Designing an antibody against an OmpA family protein

The target is a bacterial OmpA family protein, possibly a single domain of it. Its site spans a helical stretch and a neighboring strand and loop. The binder is an antibody Fv.

Target: MTVNGYSDNGGGEGINFPLSVQRATTVADFLAAQGVARDHITARGYGSANPIASNDTPEGRAKNRRVEIVVS

Starting design: VH: DVQLQESGPSLVKPSQTLSLTCSVTGDSVTILYWSWIRKFPGNRLEYMGFVPHAGNPNYNPSLKSRISITRDTSKNQYYLDLNSVTTEDTATYYCANFQENYWGQGTLVTVSA VL: DIVLTQSPATLSVTPGNSVSLSCRASQSVKDFLHWYQQKSHESPRLLIKYASKLSSGIPSRFSGSGSGTDFTLSINSVETEDFGMYFCQQFFSDNWTFGGGTKLEIK

Backbone model:
Amino acid sequence: MTVNGYSDNGGGEGINFPLSVQRATTVADFLAAQGVARDHITARGYGSANPIASNDTPEGRAKNRRVEIVVS
Amino acid sequence: DVQLQESGPSLVKPSQTLSLTCSVTGDSVTILYWSWIRKFPGNRLEYMGFVPHAGNPNYNPSLKSRISITRDTSKNQYYLDLNSVTTEDTATYYCANFQENYWGQGTLVTVSA
Amino acid sequence: DIVLTQSPATLSVTPGNSVSLSCRASQSVKDFLHWYQQKSHESPRLLIKYASKLSSGIPSRFSGSGSGTDFTLSINSVETEDFGMYFCQQFFSDNWTFGGGTKLEIK
């Protein structure tokens, strides 16, 4: 499975990218603690890419600060 | 496994543009951004910038006026252009994804008349 | 820019002894700090992630501690393959910066 982390566009990508990686890694570590084999989990950060809502509103930015879990 | 390899000239004259290519082989689908880092004589490391798979690049502010980092996804390559070089740009240049611990072998570029 | 000051600049040690390397940041970087090893004629190698997390494949004699502005890399029982340069790197700010490095050499 893949855990994809995202940020809003509120900072430069030098800030956004590490935050998105940390977000994905935190979720991946939680899944491993719940019994998923850690070597079956890939955590990736995408920075501010692939917004799902407008970055122009606080509500949209909050939706973009997310993790997506993709089972393959 | 992922491998990164730098290529380009080893000697560049002052005022010219230094252009390097980073070629990525192996499982590159896990690489979401590509960085350039350089090591000066005397072992000082400097982050130059990165380009994500999607979105805008990030550049070191001290280089912002003369640096460009671009990519060609169809070739799994990314490129460094550094304009208006001086002898102070003499360094070993690395391409990397250092958060996932992938580094090229490094290429020494000398800027000399 | 966030300045990382590493000390000492050079550290001489007899194999088997333990050492600690210091990295100080000019302002808080929280735990957004990596440690790298670079041996002569090699690329850097990630040792410690996020101040204290051991990178995959790195021997357990390496450890990292600290947060905010003061960070330490510790090597318990130095082995001959450990000699080389050690760098800290912050990624808290929009401009990622490296420390000046500590050279670990045989006494």

Numbering runs sequentially along each chain, without a standard antibody scheme. However plausible they look, all structures and binding effects here are computed, not measured.

1. Could light-chain D31Y and D94G cost the binder some of its grip? Prediction: yes, the grip loosens. Light-chain D31 only grazed target Q22, but D94 lay against target G12 and I15 and hydrogen-bonded to the G14 backbone. The variant cannot be placed reliably, so the cause is uncertain. The starting design stays.

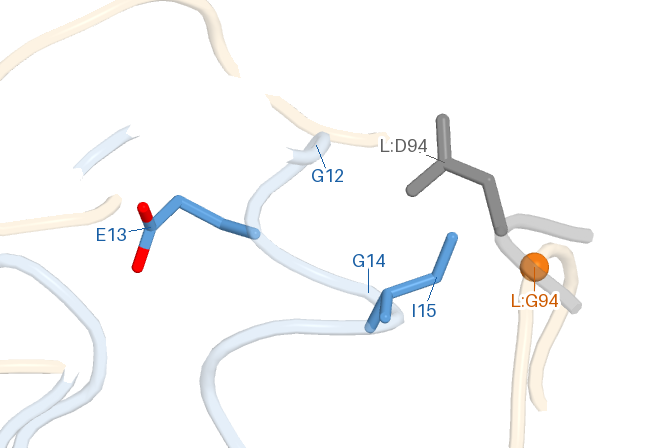
Light-chain D94G near target G12 to I15, with the old side chain gray, the new orange and the target blue. In every panel, a dashed line is a polar contact in that particular model; the text goes by what most predictions agree on, which may be fewer bonds.

2. Would you estimate that light-chain Y50E and L54S improve, impair or maintain binding? Prediction: they likely improve it. Light-chain Y50 skimmed target P18, V21 and Q22, whereas glutamate settles against Q22. Light-chain position 54 has no steady contact either way. Firmer contact may help, though neither swap is tested alone. Both carry forward.

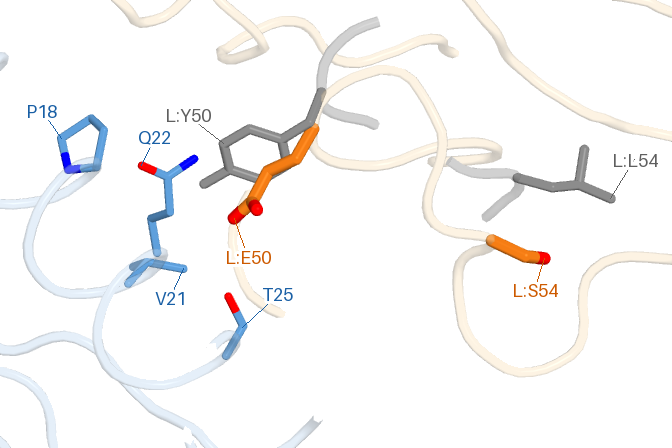
Light-chain Y50E and L54S, with target P18, V21, Q22 and T25.

3. Does binding get worse or better with heavy-chain I31T and N58H? Prediction: worse, most likely. The threonine brushes target A43, and the histidine adds target E13 to asparagine's contact with G14. However, light-chain K53 loses its salt bridge to target D29, which may outweigh these gains. Neither swap is kept.

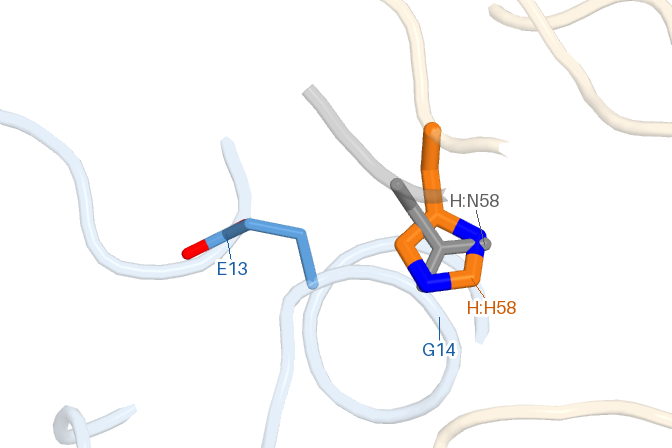
Heavy-chain N58H beside target E13 and G14.

4. What affinity change is expected from heavy-chain I31F with light-chain E50Y and F91T? Prediction: an increase. Heavy-chain F31 reaches target R44 and Y46, where isoleucine had no steady contact. The restored light-chain Y50 now lies against target V21 and Q22 and hydrogen-bonds to the P18 and Q22 backbones, while light-chain T91 retains contact with P18. Broader aromatic coverage may outweigh a new repulsion between light-chain K49 and target R38. All three carry forward.

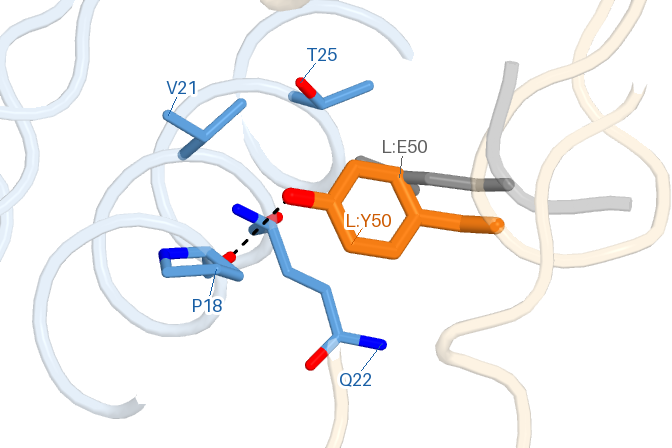
Light-chain E50Y beside target P18, V21, Q22 and T25.

5. Is binding better after heavy-chain P52V and light-chain T91Y, or not? Prediction: it is far worse. The valine gains target E13, and the tyrosine touches F17 as well as P18. But the pose shifts, and among the losses is light-chain D31's hydrogen bond to target Q22. The bulky ring may displace the binder. Both swaps are dropped.

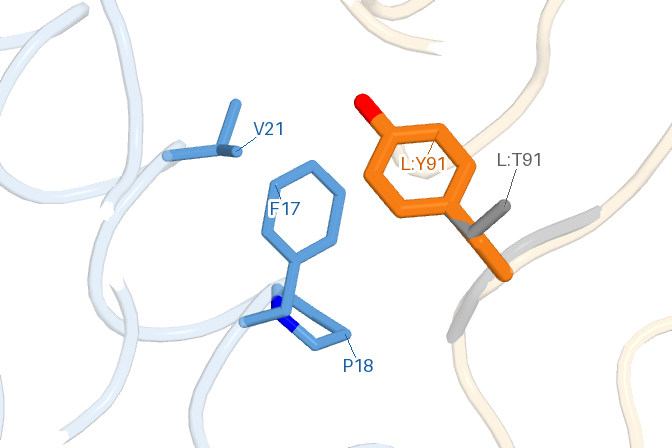
Light-chain T91Y near target F17, P18 and V21, with the old binder laid onto the new pose.

6. Could heavy-chain F50H and light-chain K53N weaken the hold on the target? Prediction: yes, greatly. Heavy-chain F50 covered target E13, G14 and F17, while light-chain K53 touched T25 and paired with D29. No dependable pose emerges, but giving up both a nonpolar ring and a charge pair is plausibly costly. The best design so far stands.

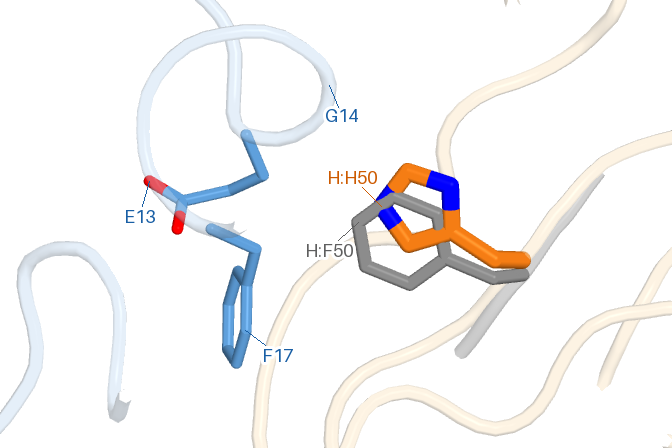
Heavy-chain F50H near target E13, G14 and F17, with the variant laid onto the earlier pose.

7. Do light-chain F32Y and T91F improve, impair or maintain binding? Prediction: they likely impair it severely. The tyrosine hydrogen-bonds to target Q22 but gives up L19, and the phenylalanine touches only P18, as threonine did. Light-chain Y50 loses its bond to the Q22 backbone, and light-chain K53 leaves target T25. Added bulk around P18 may unsettle these neighbors. Neither swap is kept.

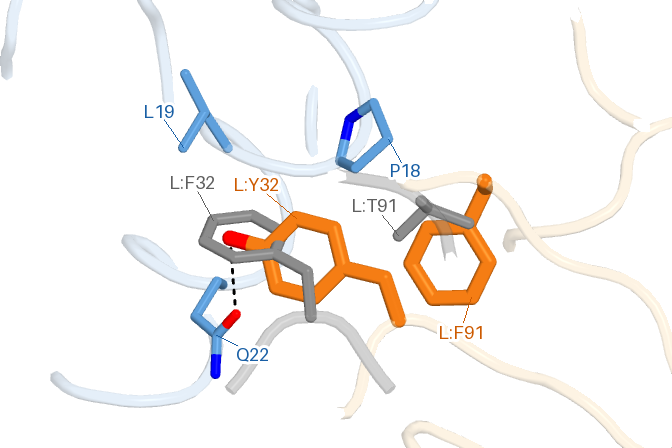
Light-chain F32Y and T91F beside target P18, L19 and Q22.

8. Can you tell whether binding gets worse or better with heavy-chain S28Y and light-chain D94L? Prediction: much worse, most likely. Heavy-chain S28 had only fleeting contact with target R44. Light-chain D94 hydrogen-bonded to the target's G14 and I15 backbones, and leucine may suit that polar spot poorly, though the variant's placement is too uncertain to tell. Both are discarded.

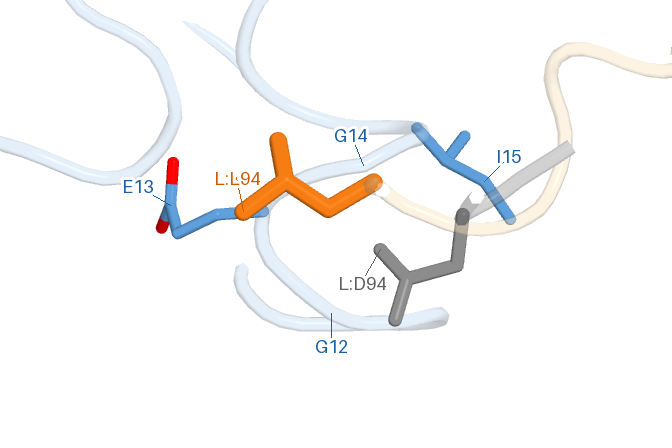
Light-chain D94L near target G12 to I15.

9. What should happen to affinity with heavy-chain N58S and light-chain D94T? Prediction: a decrease. Where asparagine grazed target G14, serine bonds to its backbone and touches E13. The threonine keeps target I15 but loses G12 and both of aspartate's backbone bonds, apparently a poor exchange. The best design so far is unchanged.

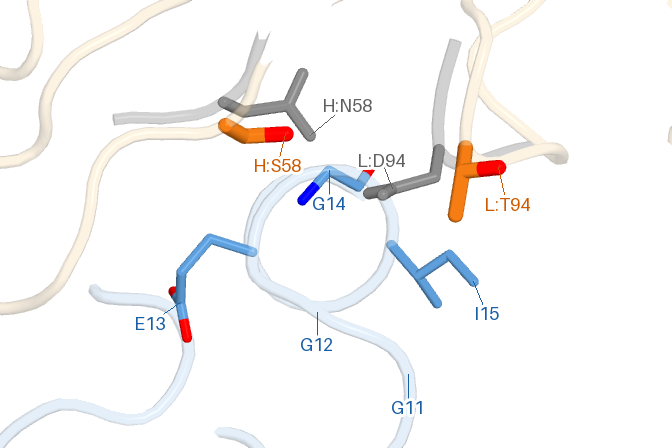
Light-chain D94T and heavy-chain N58S beside target G11 to I15.

10. Is binding better after heavy-chain P52M and light-chain K53N? Prediction: no, it is worse. Methionine reaches target Y46, where proline had no steady contact. The shorter, neutral asparagine hardly reaches target T25 and D29, and heavy-chain Q99 leaves target V21. The lost salt bridge is a plausible contributor. Neither swap stays.

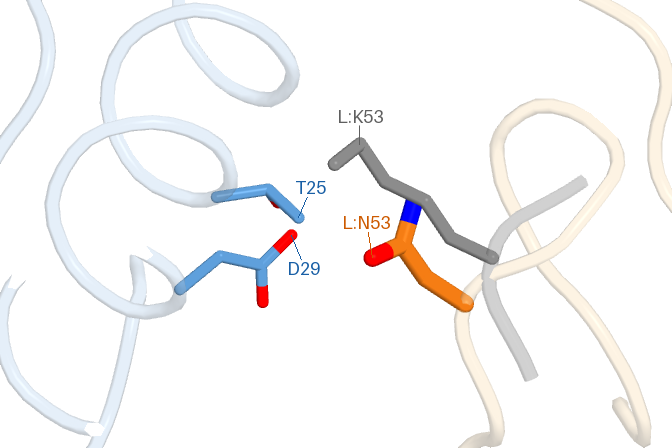
Light-chain K53N beside target T25 and D29.

11. Could heavy-chain Y33F and H53P cost the binder some grip? Prediction: no, the grip tightens. Without its hydroxyl, the ring touches target Y46 as well as F17, and proline meets A49, where histidine had no steady contact. Heavy-chain L32, P52 and A54 also gain contacts, although F31 leaves target Y46. Nonpolar side chains seem to suit this patch. Both carry forward.

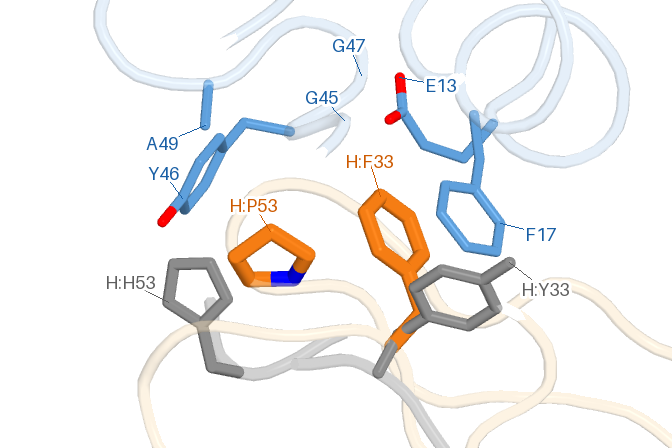
Heavy-chain Y33F and H53P near target F17, Y46 and A49.

12. Would you expect heavy-chain F33Y and F50Y to improve, impair or maintain binding? Prediction: they likely impair it badly. Both rings keep their contacts. Heavy-chain Y33 adds hydrogen bonds to target E13 and the Y46 and G47 backbones, and heavy-chain Y50 to the E13 and G14 backbones. Light-chain D94 loses its bond to target I15. The contacts hardly explain so large a drop, though burying hydroxyls carries a cost in shed water. Both are dropped.

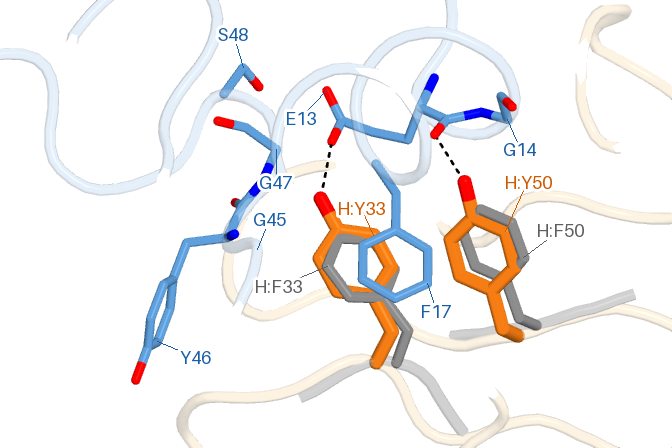
Heavy-chain F33Y and F50Y near target E13, G14, F17, Y46 and G47.

13. Is binding worse or better with heavy-chain N56R and light-chain W96D? Prediction: far worse, most likely. Heavy-chain N56 only brushed target E13, but light-chain W96 covered G14, F17 and P18 and bonded to the G14 backbone. A small, charged aspartate probably cannot replace that ring, though there is no trustworthy pose to check. Neither is kept.

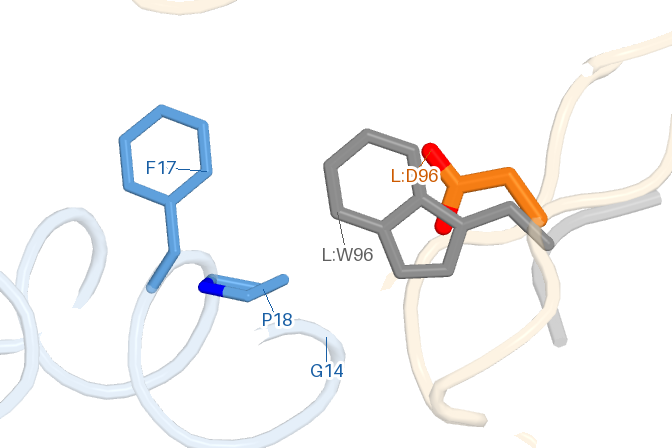
Light-chain W96D near target G14, F17 and P18, with the variant laid onto the earlier pose.

14. What is the expected affinity change for light-chain F32Y, D94E and W96Y? Prediction: a large decrease. The original side chains together covered the target helix from G14 to Q22. Each swap is chemically conservative, yet the variant finds no convincing placement, and the blame cannot be divided. All three are discarded.

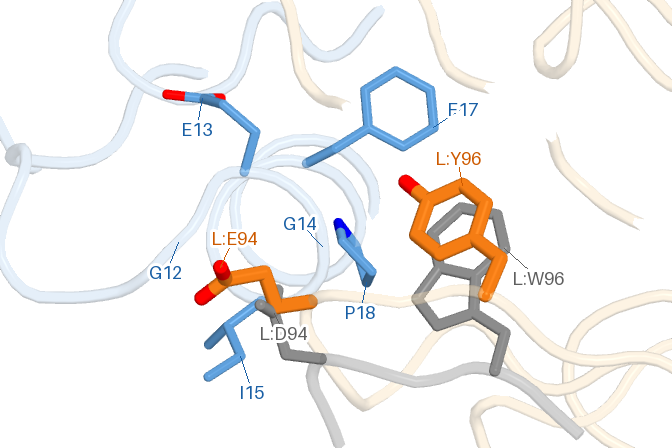
Light-chain W96Y and D94E near target G14, I15, F17 and P18.

15. Is binding better after heavy-chain L32N and F50Y, or not? Prediction: it is much worse. Leucine rested against target R44 and Y46, whereas asparagine just grazes F17. The tyrosine keeps target E13 and bonds to the G14 backbone. Despite some gains elsewhere, light-chain K53 leaves target T25 and light-chain D94 loses its I15 bond. Added polarity may again be unwelcome here. Neither swap stays.

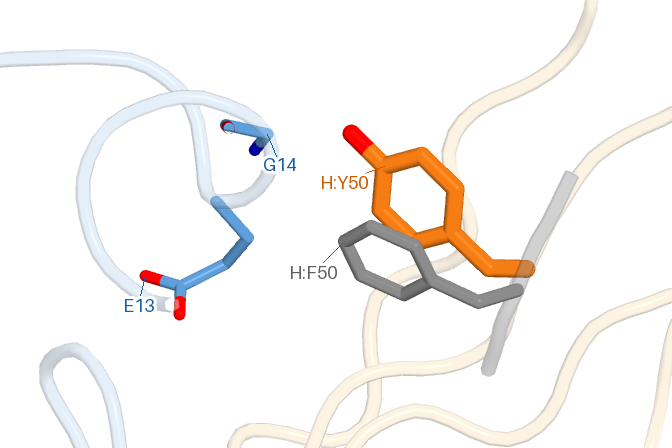
Heavy-chain F50Y beside target E13 and G14.

16. Could light-chain D31N and D94L loosen the binder's grip? Prediction: yes, sharply. Light-chain D31 hydrogen-bonded to target Q22, and D94 to the G14 and I15 backbones. The pose becomes unreliable, as it did with this leucine before, casting suspicion on it without isolating it. The best design so far stands.

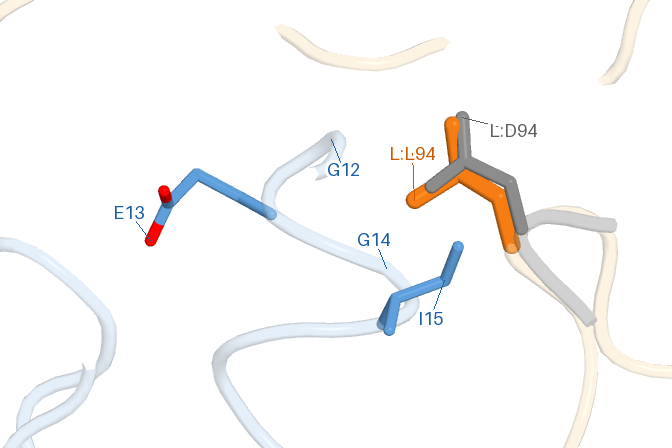
Light-chain D94L near target G12 to I15, with the variant laid onto the earlier pose.

17. Do you estimate that light-chain Y50F and W96Y improve, impair or maintain binding? Prediction: they likely improve it. The phenylalanine stays against target V21 and Q22 without tyrosine's backbone bonds, and light-chain Y96 preserves tryptophan's contacts, including the G14 bond. Heavy-chain N58 and light-chain D94 settle against target G14, although D94 loses its backbone bonds. The contacts do not clearly explain the gain, but W96Y is evidently tolerable without its trial 14 partners. Both are kept.

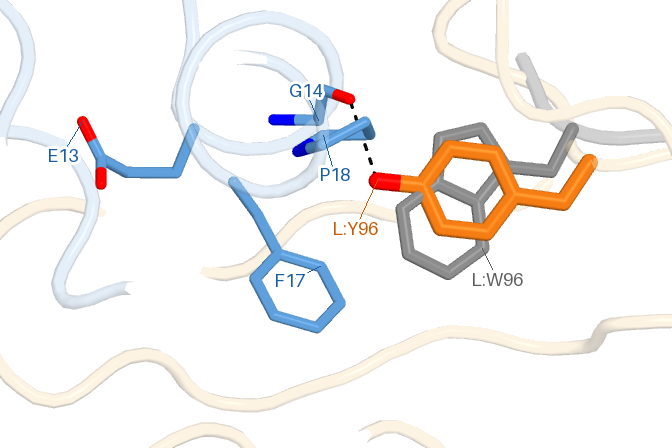
Light-chain W96Y beside target E13, G14, F17 and P18.

Trial 17 gives the best design overall, with a confidently modelled interface and far better predicted binding than the start. It carries heavy-chain I31F, Y33F and H53P, and light-chain Y50F, L54S, F91T and W96Y.

Final design: VH: DVQLQESGPSLVKPSQTLSLTCSVTGDSVTFLFWSWIRKFPGNRLEYMGFVPPAGNPNYNPSLKSRISITRDTSKNQYYLDLNSVTTEDTATYYCANFQENYWGQGTLVTVSA VL: DIVLTQSPATLSVTPGNSVSLSCRASQSVKDFLHWYQQKSHESPRLLIKFASKSSSGIPSRFSGSGSGTDFTLSINSVETEDFGMYFCQQTFSDNYTFGGGTKLEIK

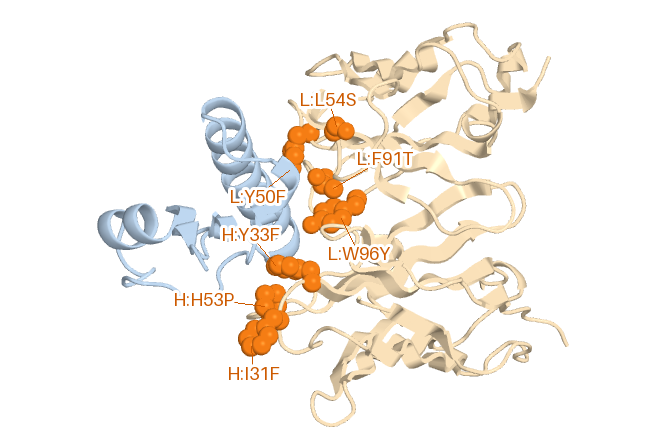
The final complex, target pale blue and binder pale orange, with side chains changed from the start as orange spheres.

What does this target want? Since swaps always came in groups, individual preferences are inferences. The predictions favor nonpolar cover for target E13, G14, F17, Y46 and A49, supplied by heavy-chain L32, F33, F50, P52 and P53. Along the helix from target G14 to Q22, they favor rings at light-chain 32, 50 and 96, with a small threonine at 91.

Around this core, they favor keeping light-chain D31 at target Q22, K53 at D29 and D94 at G14 and I15. Every variant replacing that last aspartate fares worse, even though its hydrogen bonds prove dispensable. Heavy-chain Q99 bonds to the target G45 backbone and heavy-chain E100 pairs with R44, though neither is varied.

The predictions argue against polar rings at heavy-chain 50, a hydroxyl on light-chain F32, renewed bulk at light-chain 91 and aspartate at light-chain 96. Above all, they favor a close fit over simply adding hydrogen bonds.